# Side-chain replacements in a minibinder for a Clostridium YCII-related domain

The starting design is an 85-residue helical minibinder that lays its fourth helix across a YCII-related domain-containing protein from Clostridium. All structures and outcomes described here come from computation, and none has been measured.

Target sequence: MKYFIIEGKLNSSVEIDESIMNEHIAHSQKAIEKGVTLISGLKEDMSGGILIMKANSFEDVEAYLNSDPLKIAGSQEYRIMEFTPHYTHPQTNEWFDR

Starting binder: MTRRERLVERIVELGRRAAENERGYLDDTISALIDEELEELPITHKAVRAEARRLYGEEMARAAQRALYALAQQGAYLAQRRRQQ

Folding the sequences together gives this model.
């Protein structure tokens, strides 16, 4: 199992219709429901989202992000940073397989 | 100022403040905007951007787009929270 911090970078020059936004929200909610996303949130400067995810590979994360309606529309780019969790809060240990 | 124009102004101001400080206000301001939008104004994101562009120019239309992105995400989160109780 591999762990990732993902930064979304919104391109505010690309207009986003409500239907694309709703599809993006549904796409994100499915990842949470499947348990592969620990945290999904917003940067306070509204410049995009932040995610913490687990997956078997970097390529699985890329495939997930490349299927995002915002990515497909050119509205948001993603930076992926793999990390090794060393210490985790006890309330999150199940998600981290600890 | 119309109620619609006031709503657009609040959305633009939210996005402008976030861009200028790299810190946004996703708390009471967003909640109040969501409540106002839900009560009476069937305004689309396209209409908000168009009005922002008309009133304040292209840069403010981009600020509105950032704010609309944040509003949609926060609104969906709050709606999900209410269903889960």
């Amino acid at each position: 199992m591999k762990y990732f911090i993902i930064e979304g970078k919104l391109n505010s020059s690309v207009e986003i219709d409500e239907s694309i936004m709703n599809e993006h929200i549904a796409h994100s909610q499915k990842a949470i429901e499947k348990g592969v996303t620990l945290i999904s949130g917003l940067k306070e400067d509204m410049s995009g989202g932040i995610l913490i995810m687990k997956a078997n590979s970097f390529e699985d994360v890329e495939a997930y992000l490349n299927s995002d309606p915002l990515k497909i529309a050119g509205s948001q780019e993603y930076r992926i940073m793999e990390f090794t969790p060393h210490y985790t809060h006890p309330q999150t240990n199940e998600w981290f397989d600890r | 100022m119309t109620r619609r124009e006031r709503l657009v102004e609040r959305i633009v101001e939210l996005g402008r403040r976030a861009a200028e400080n790299e810190r946004g206000y996703l708390d009471d301001t967003i909640s109040a905007l969501i409540d106002e939008e839900l009560e009476e104004l069937p305004i689309t994101h396209k209409a908000v951007r168009a009005e922002a562009r008309r009133l304040y120019g292209e840069e403010m239309a981009r600020a509105a787009q950032r704010a609309l992105y944040a509003l949609a995400q926060q609104g969906a989160y709050l709606a999900q929270r209410r269903r889960q109780q």

On helix 4, binder Tyr69 sits among target Leu10, Met21 and Leu42 and hydrogen-bonds to the backbone of target Gly49. Binder Leu14, Ala18 and Ala70 gather around target Met46, while helix 3 faces the acidic target residues Glu15 and Glu18. Every replacement is in the binder, and each variant is built on and compared with the running best, initially the starting design.

(1) Arginine in place of Ala18, with tyrosine in place of Leu26, is disfavored by the calculation. The arginine, on helix 1, gains a salt bridge to target Glu44, but the loop tyrosine gives up leucine's packing against target Leu42. Binder Tyr69 also loses its backbone hydrogen bond, and these losses may outweigh the new charge pair.

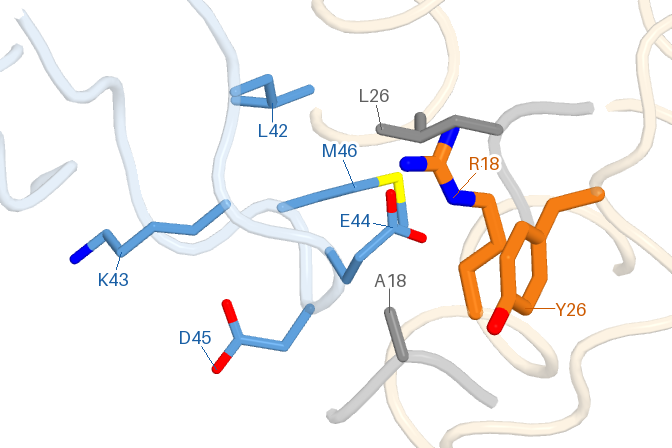
Arginine in place of Ala18 and tyrosine in place of Leu26 near target Leu42 to Met46, with old side chains gray, new ones orange and target residues blue. These views use one predicted model apiece and draw its polar contacts as dashes; the description keeps to bonds found in a majority of the models.

(2) With lysine in place of Arg23 and valine in place of Ala76, predicted affinity is lower. Loop position 23 loses only a glancing contact with target Glu44. On helix 4, valine meets target Ile25 as alanine does, so its extra bulk finds no new partner.

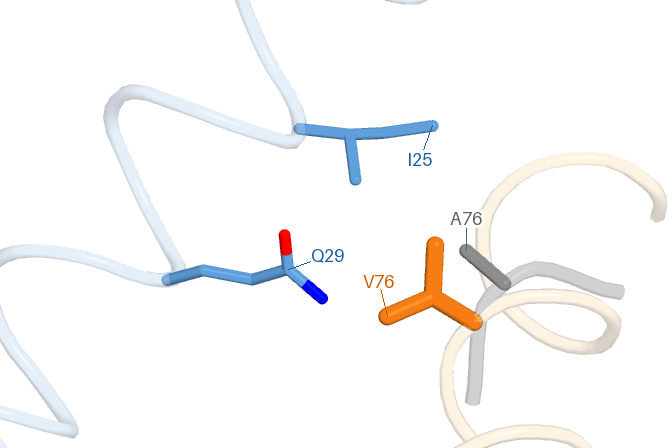
Valine in place of Ala76, beside target Ile25 and Gln29.

(3) Valine in place of Gly15 and histidine in place of Arg49 give a variant predicted to bind far worse. It cannot be reliably positioned on the target. Histidine, shorter and mostly neutral, probably cannot reproduce the salt bridge from helix 3 to target Glu15, and valine may crowd helix 1 near target Met46.

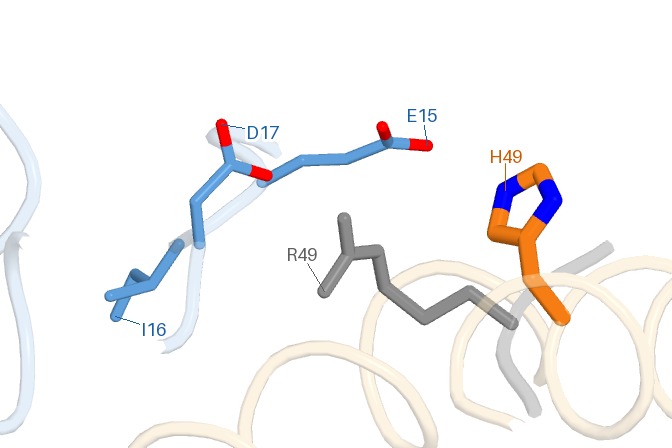
Histidine in place of Arg49, overlaid on the earlier design's pose, near target Glu15, Ile16 and Asp17.

(4) Arginine in place of His45, with lysine in place of Arg62, is favored by the calculation, and this variant becomes the running best. On helix 3, a salt bridge to target Glu18 takes over from histidine's packing and backbone hydrogen bond. Lysine preserves helix 4's contact with target Ser12 and Ser13. The charge pair is a plausible cause, although neither replacement is tested alone.

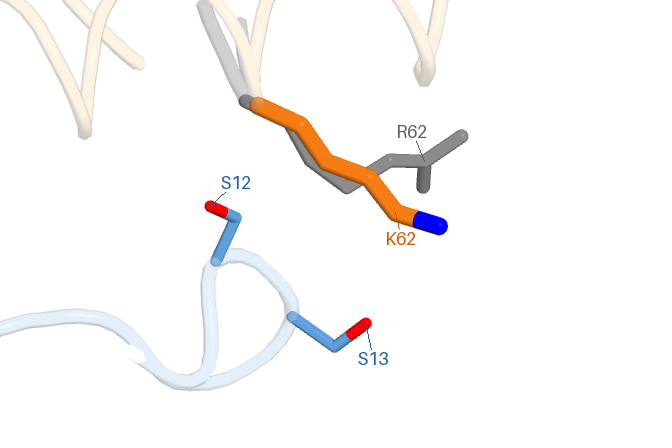
Lysine in place of Arg62, beside target Ser12 and Ser13.

(5) Tyrosine in place of Glu22, valine in place of Arg66 and tyrosine in place of Ala67 are together computed to be highly unfavorable. No dependable arrangement of the complex emerges. Removing the loop glutamate should ease repulsion from target Asp45, so the harm may come from reshaping helix 4 where Arg66 rests against target Met46.

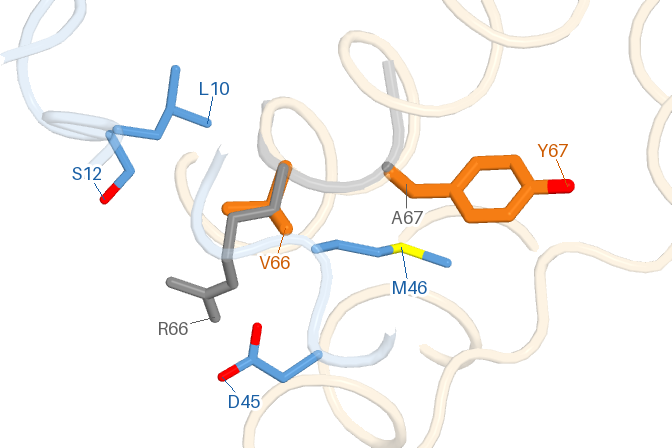
Valine in place of Arg66 and tyrosine in place of Ala67, near target Leu10, Ser12, Asp45 and Met46.

(6) Predicted affinity is much lower with serine in place of Leu26 and lysine in place of Gln65. The binder's placement becomes uncertain, leaving only the old contacts as clues. Serine removes a hydrophobic neighbor of target Met46, and a long, charged lysine may fit poorly where glutamine meets target Ser12 and Ile16.

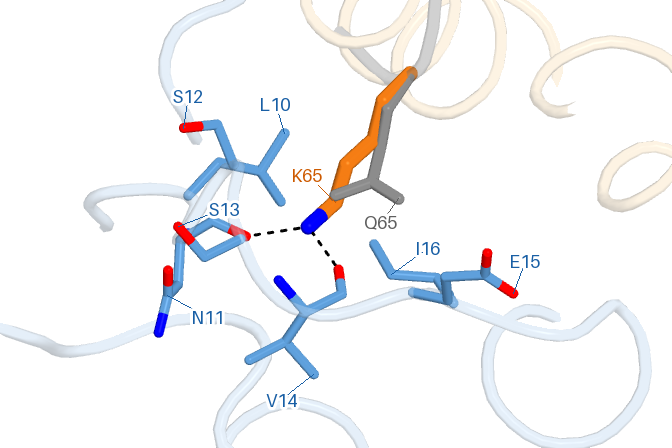
Lysine in place of Gln65, along target Leu10 to Ile16.

(7) The variant with glutamate in place of Leu33 and asparagine in place of Gln65 is predicted to bind better, and both replacements are carried forward. Position 33, on helix 2, has no lasting target contact before or after. Asparagine gives up packing against target Ile16 but hydrogen-bonds to the backbones of target Ser12 and Val14, suggesting that the shorter amide suits this loop. Binder Arg66 also gains a hydrogen bond to the backbone of target Asp45. An indirect contribution from the glutamate remains possible.

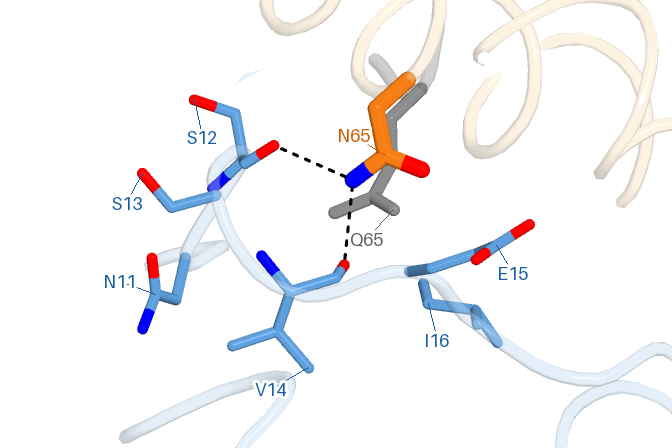
Asparagine in place of Gln65, along target Asn11 to Ile16.

(8) Glycine in place of Asn21, alanine in place of Gly24 and glutamate in place of Gln73 are computed to be favorable, and all join the running best. Neither loop position engages the target closely. On helix 4, glutamate keeps glutamine's packing against target Met21 and hydrogen bond to target His24. A carboxylate may accept that bond more strongly, but the contacts do not settle the cause.

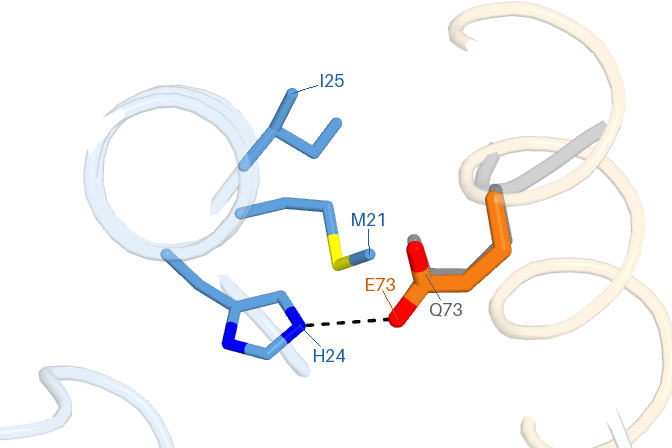
Glutamate in place of Gln73, beside target Met21, His24 and Ile25.

(9) The calculation strongly disfavors leucine in place of Ala72 combined with glutamine in place of Ala76. Leucine adds contact with target Glu18, and glutamine hydrogen-bonds to target Asn22. However, binder Asn65 loses packing against target Ser12 and Glu15, and binder Ala70 leaves target Leu42, as though the added bulk shifts helix 4.

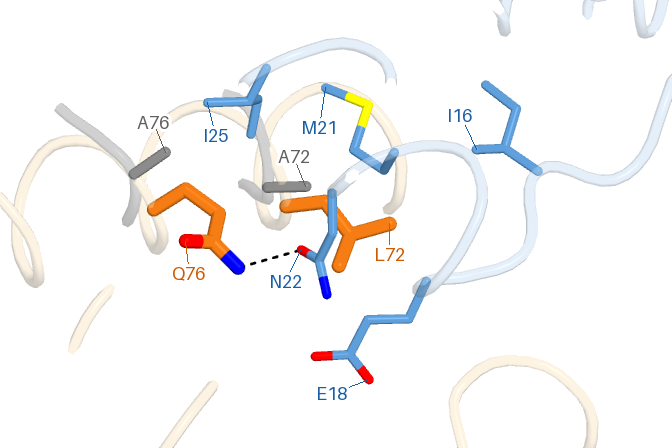
Leucine in place of Ala72 and glutamine in place of Ala76, near target Glu18, Met21, Asn22 and Ile25.

(10) Leucine in place of Ala24, with aspartate in place of Ala76, is predicted to bind worse. The loop leucine only grazes the target. Aspartate retains alanine's contact with target Ile25, and holding a charge against that hydrophobic side chain is probably costly.

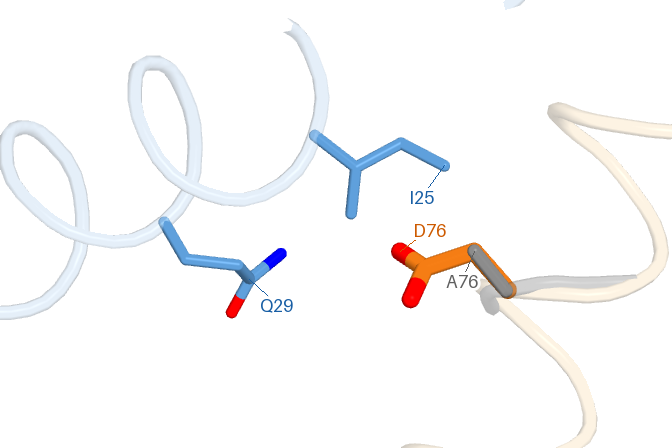
Aspartate in place of Ala76, beside target Ile25 and Gln29.

(11) With glutamine in place of Lys62 and phenylalanine in place of Arg66, predicted affinity is far lower. Glutamine loses contact with target Ser12. Phenylalanine still lies against target Leu10, Met46 and Ser47, but its ring cannot supply arginine's hydrogen bond to the backbone of target Asp45, which suggests that packing alone is insufficient here.

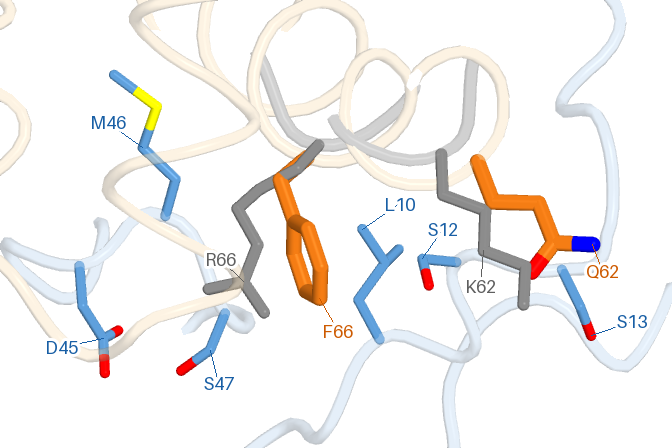
Phenylalanine in place of Arg66 and glutamine in place of Lys62, near target Leu10, Ser12, Ser13 and Asp45 to Ser47.

(12) Valine in place of Leu26 and tryptophan in place of Arg49 are computed to be unfavorable. The shorter valine scarcely reaches target Met46. Tryptophan touches target Glu15 but forms neither arginine's salt bridge nor its hydrogen bond to the backbone of target Ile16. Binder Arg53 loses its own bridge too, so poorer charge pairing is a likely contributor.

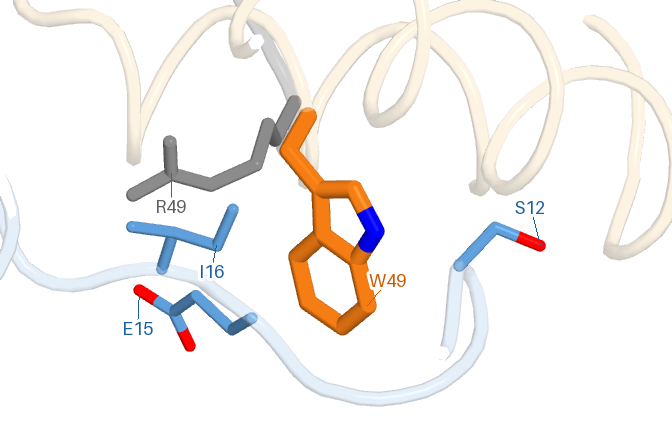
Tryptophan in place of Arg49, near target Ser12, Glu15 and Ile16.

(13) Asparagine in place of Arg53, with methionine in place of Ala76, is disfavored by the calculation. Methionine extends past target Ile25 to target Ser28 and Gln29, while asparagine abandons a salt bridge from helix 3 to target Glu15. The wider packing apparently fails to compensate, if it helps at all.

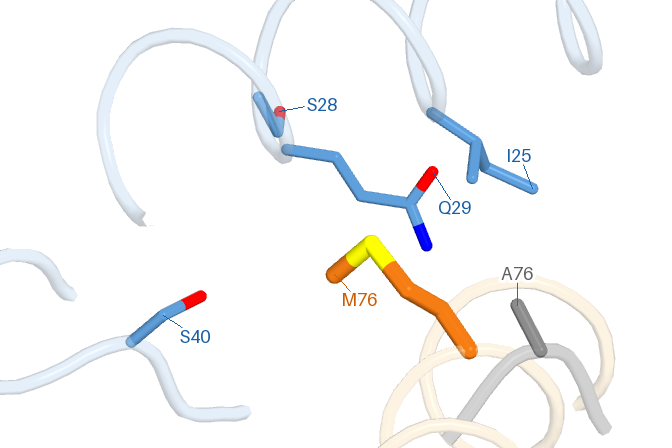
Methionine in place of Ala76, near target Ile25, Ser28 and Gln29.

(14) A variant carrying tyrosine in place of Ala18 and histidine in place of Asn65 is predicted to bind much worse. Tyrosine adds a hydrogen bond to the backbone of target Glu44, and histidine spreads onto target Leu10 and Ile16. Yet the backbone hydrogen bonds to target Ser12 and Asp45 disappear, along with binder Arg53's salt bridge. The rings may displace better-fitting polar contacts.

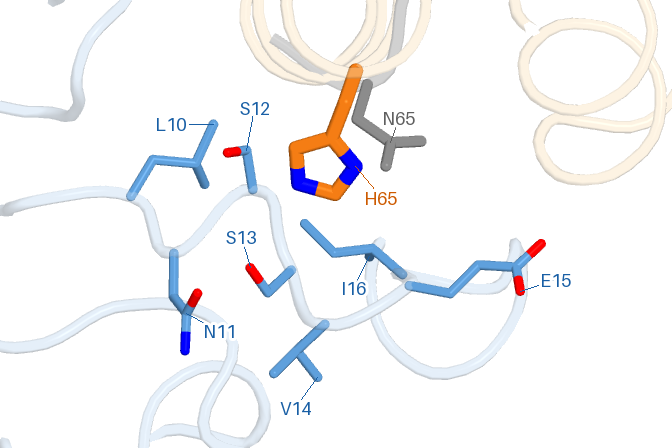
Histidine in place of Asn65, along target Leu10 to Ile16.

(15) Methionine in place of Leu14, tryptophan in place of Lys62 and methionine in place of Glu73 are strongly disfavored by the calculation. Helix 1 still meets target Met46, but tryptophan loses target Ser13 and binder Asn65 loses its packing. Methionine at position 73 also forfeits the hydrogen bond to target His24, so the cost may be spread along helix 4.

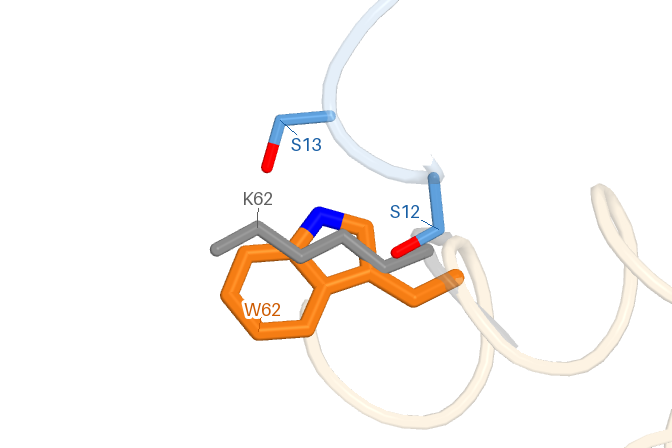
Tryptophan in place of Lys62, beside target Ser12 and Ser13.

(16) Predicted affinity is lower with alanine in place of Gly15, isoleucine in place of Ala67 and glycine in place of Ala72. Position 15 remains without a stable target contact. Isoleucine gains packing against target Met46, but binder Ala18 loses its contacts there, perhaps through crowding. Glycine removes the methyl group resting on target Met21 and may also loosen helix 4.

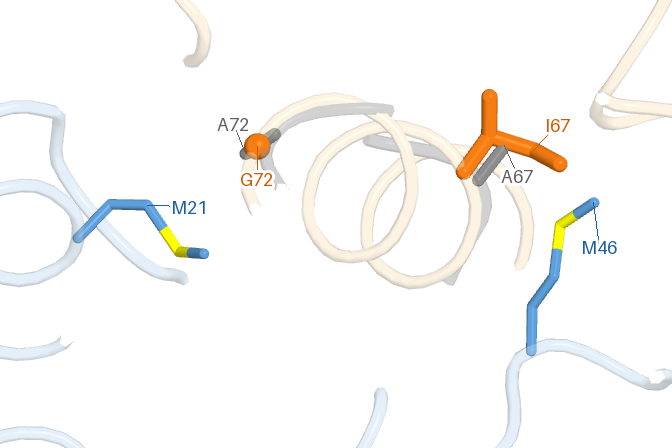
Glycine in place of Ala72 and isoleucine in place of Ala67, near target Met21 and Met46.

(17) Isoleucine in place of Leu14, alanine in place of Lys62 and methionine in place of Glu73 are computed to be unfavorable. Isoleucine maintains contact with target Met46, whereas alanine falls short of target Ser13. Methionine again sacrifices the hydrogen bond to target His24, and a regained bond from binder Tyr69 to target Gln76 seems unable to offset these losses.

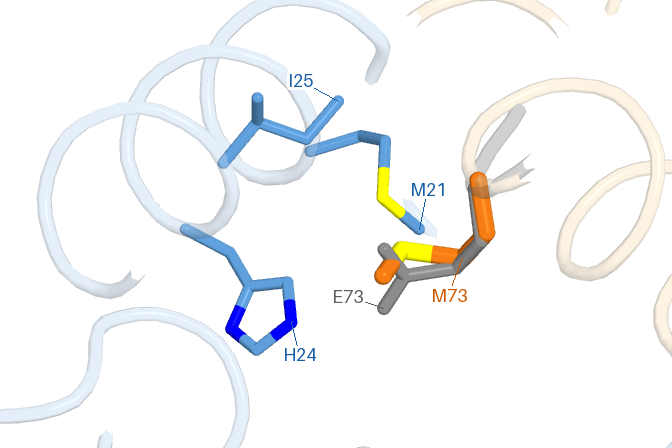
Methionine in place of Glu73, beside target Met21, His24 and Ile25.

The best design overall is variant 8, which is predicted to bind far better than the start. It accumulates the replacements Gly21, Ala24, Glu33, Arg45, Lys62, Asn65 and Glu73, and its interface is modelled with confidence.

Final binder: MTRRERLVERIVELGRRAAEGERAYLDDTISAEIDEELEELPITRKAVRAEARRLYGEEMAKAANRALYALAEQGAYLAQRRRQQ

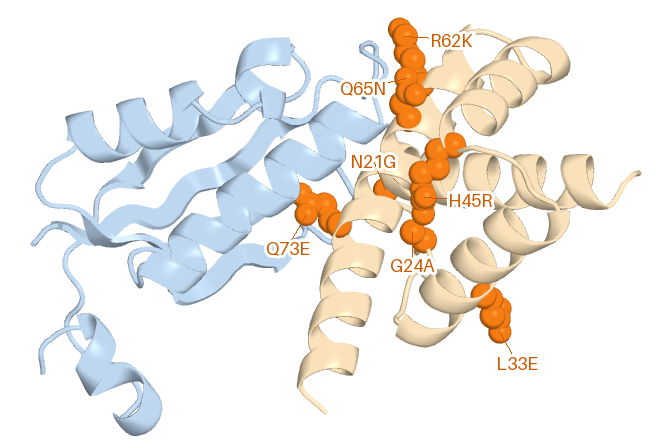
The whole final complex, with the target pale blue, the binder pale orange and side chains that differ from the start as orange spheres.

Because replacements come in groups, preferences at single positions remain inferences. The predictions favor an interface built around binder Tyr69, which is never varied, with Leu14, Ala18, Leu26 and Ala70 enclosing target Met46. They favor arginines at binder positions 45, 49 and 53 opposite target Glu18 and Glu15. Along helix 4, they favor Lys62 and the short amide of Asn65 at the target's Ser12 loop, Arg66 reaching the backbone of target Asp45, and a hydrogen-bonding glutamate at position 73 facing target His24. Alanine appears to suit binder positions 72 and 76, against target Met21 and Ile25. The predictions disfavor removing the salt bridges, trading these hydrogen bonds for hydrophobic packing, and enlarging the interface alanines, even when the larger side chain touches more of the target.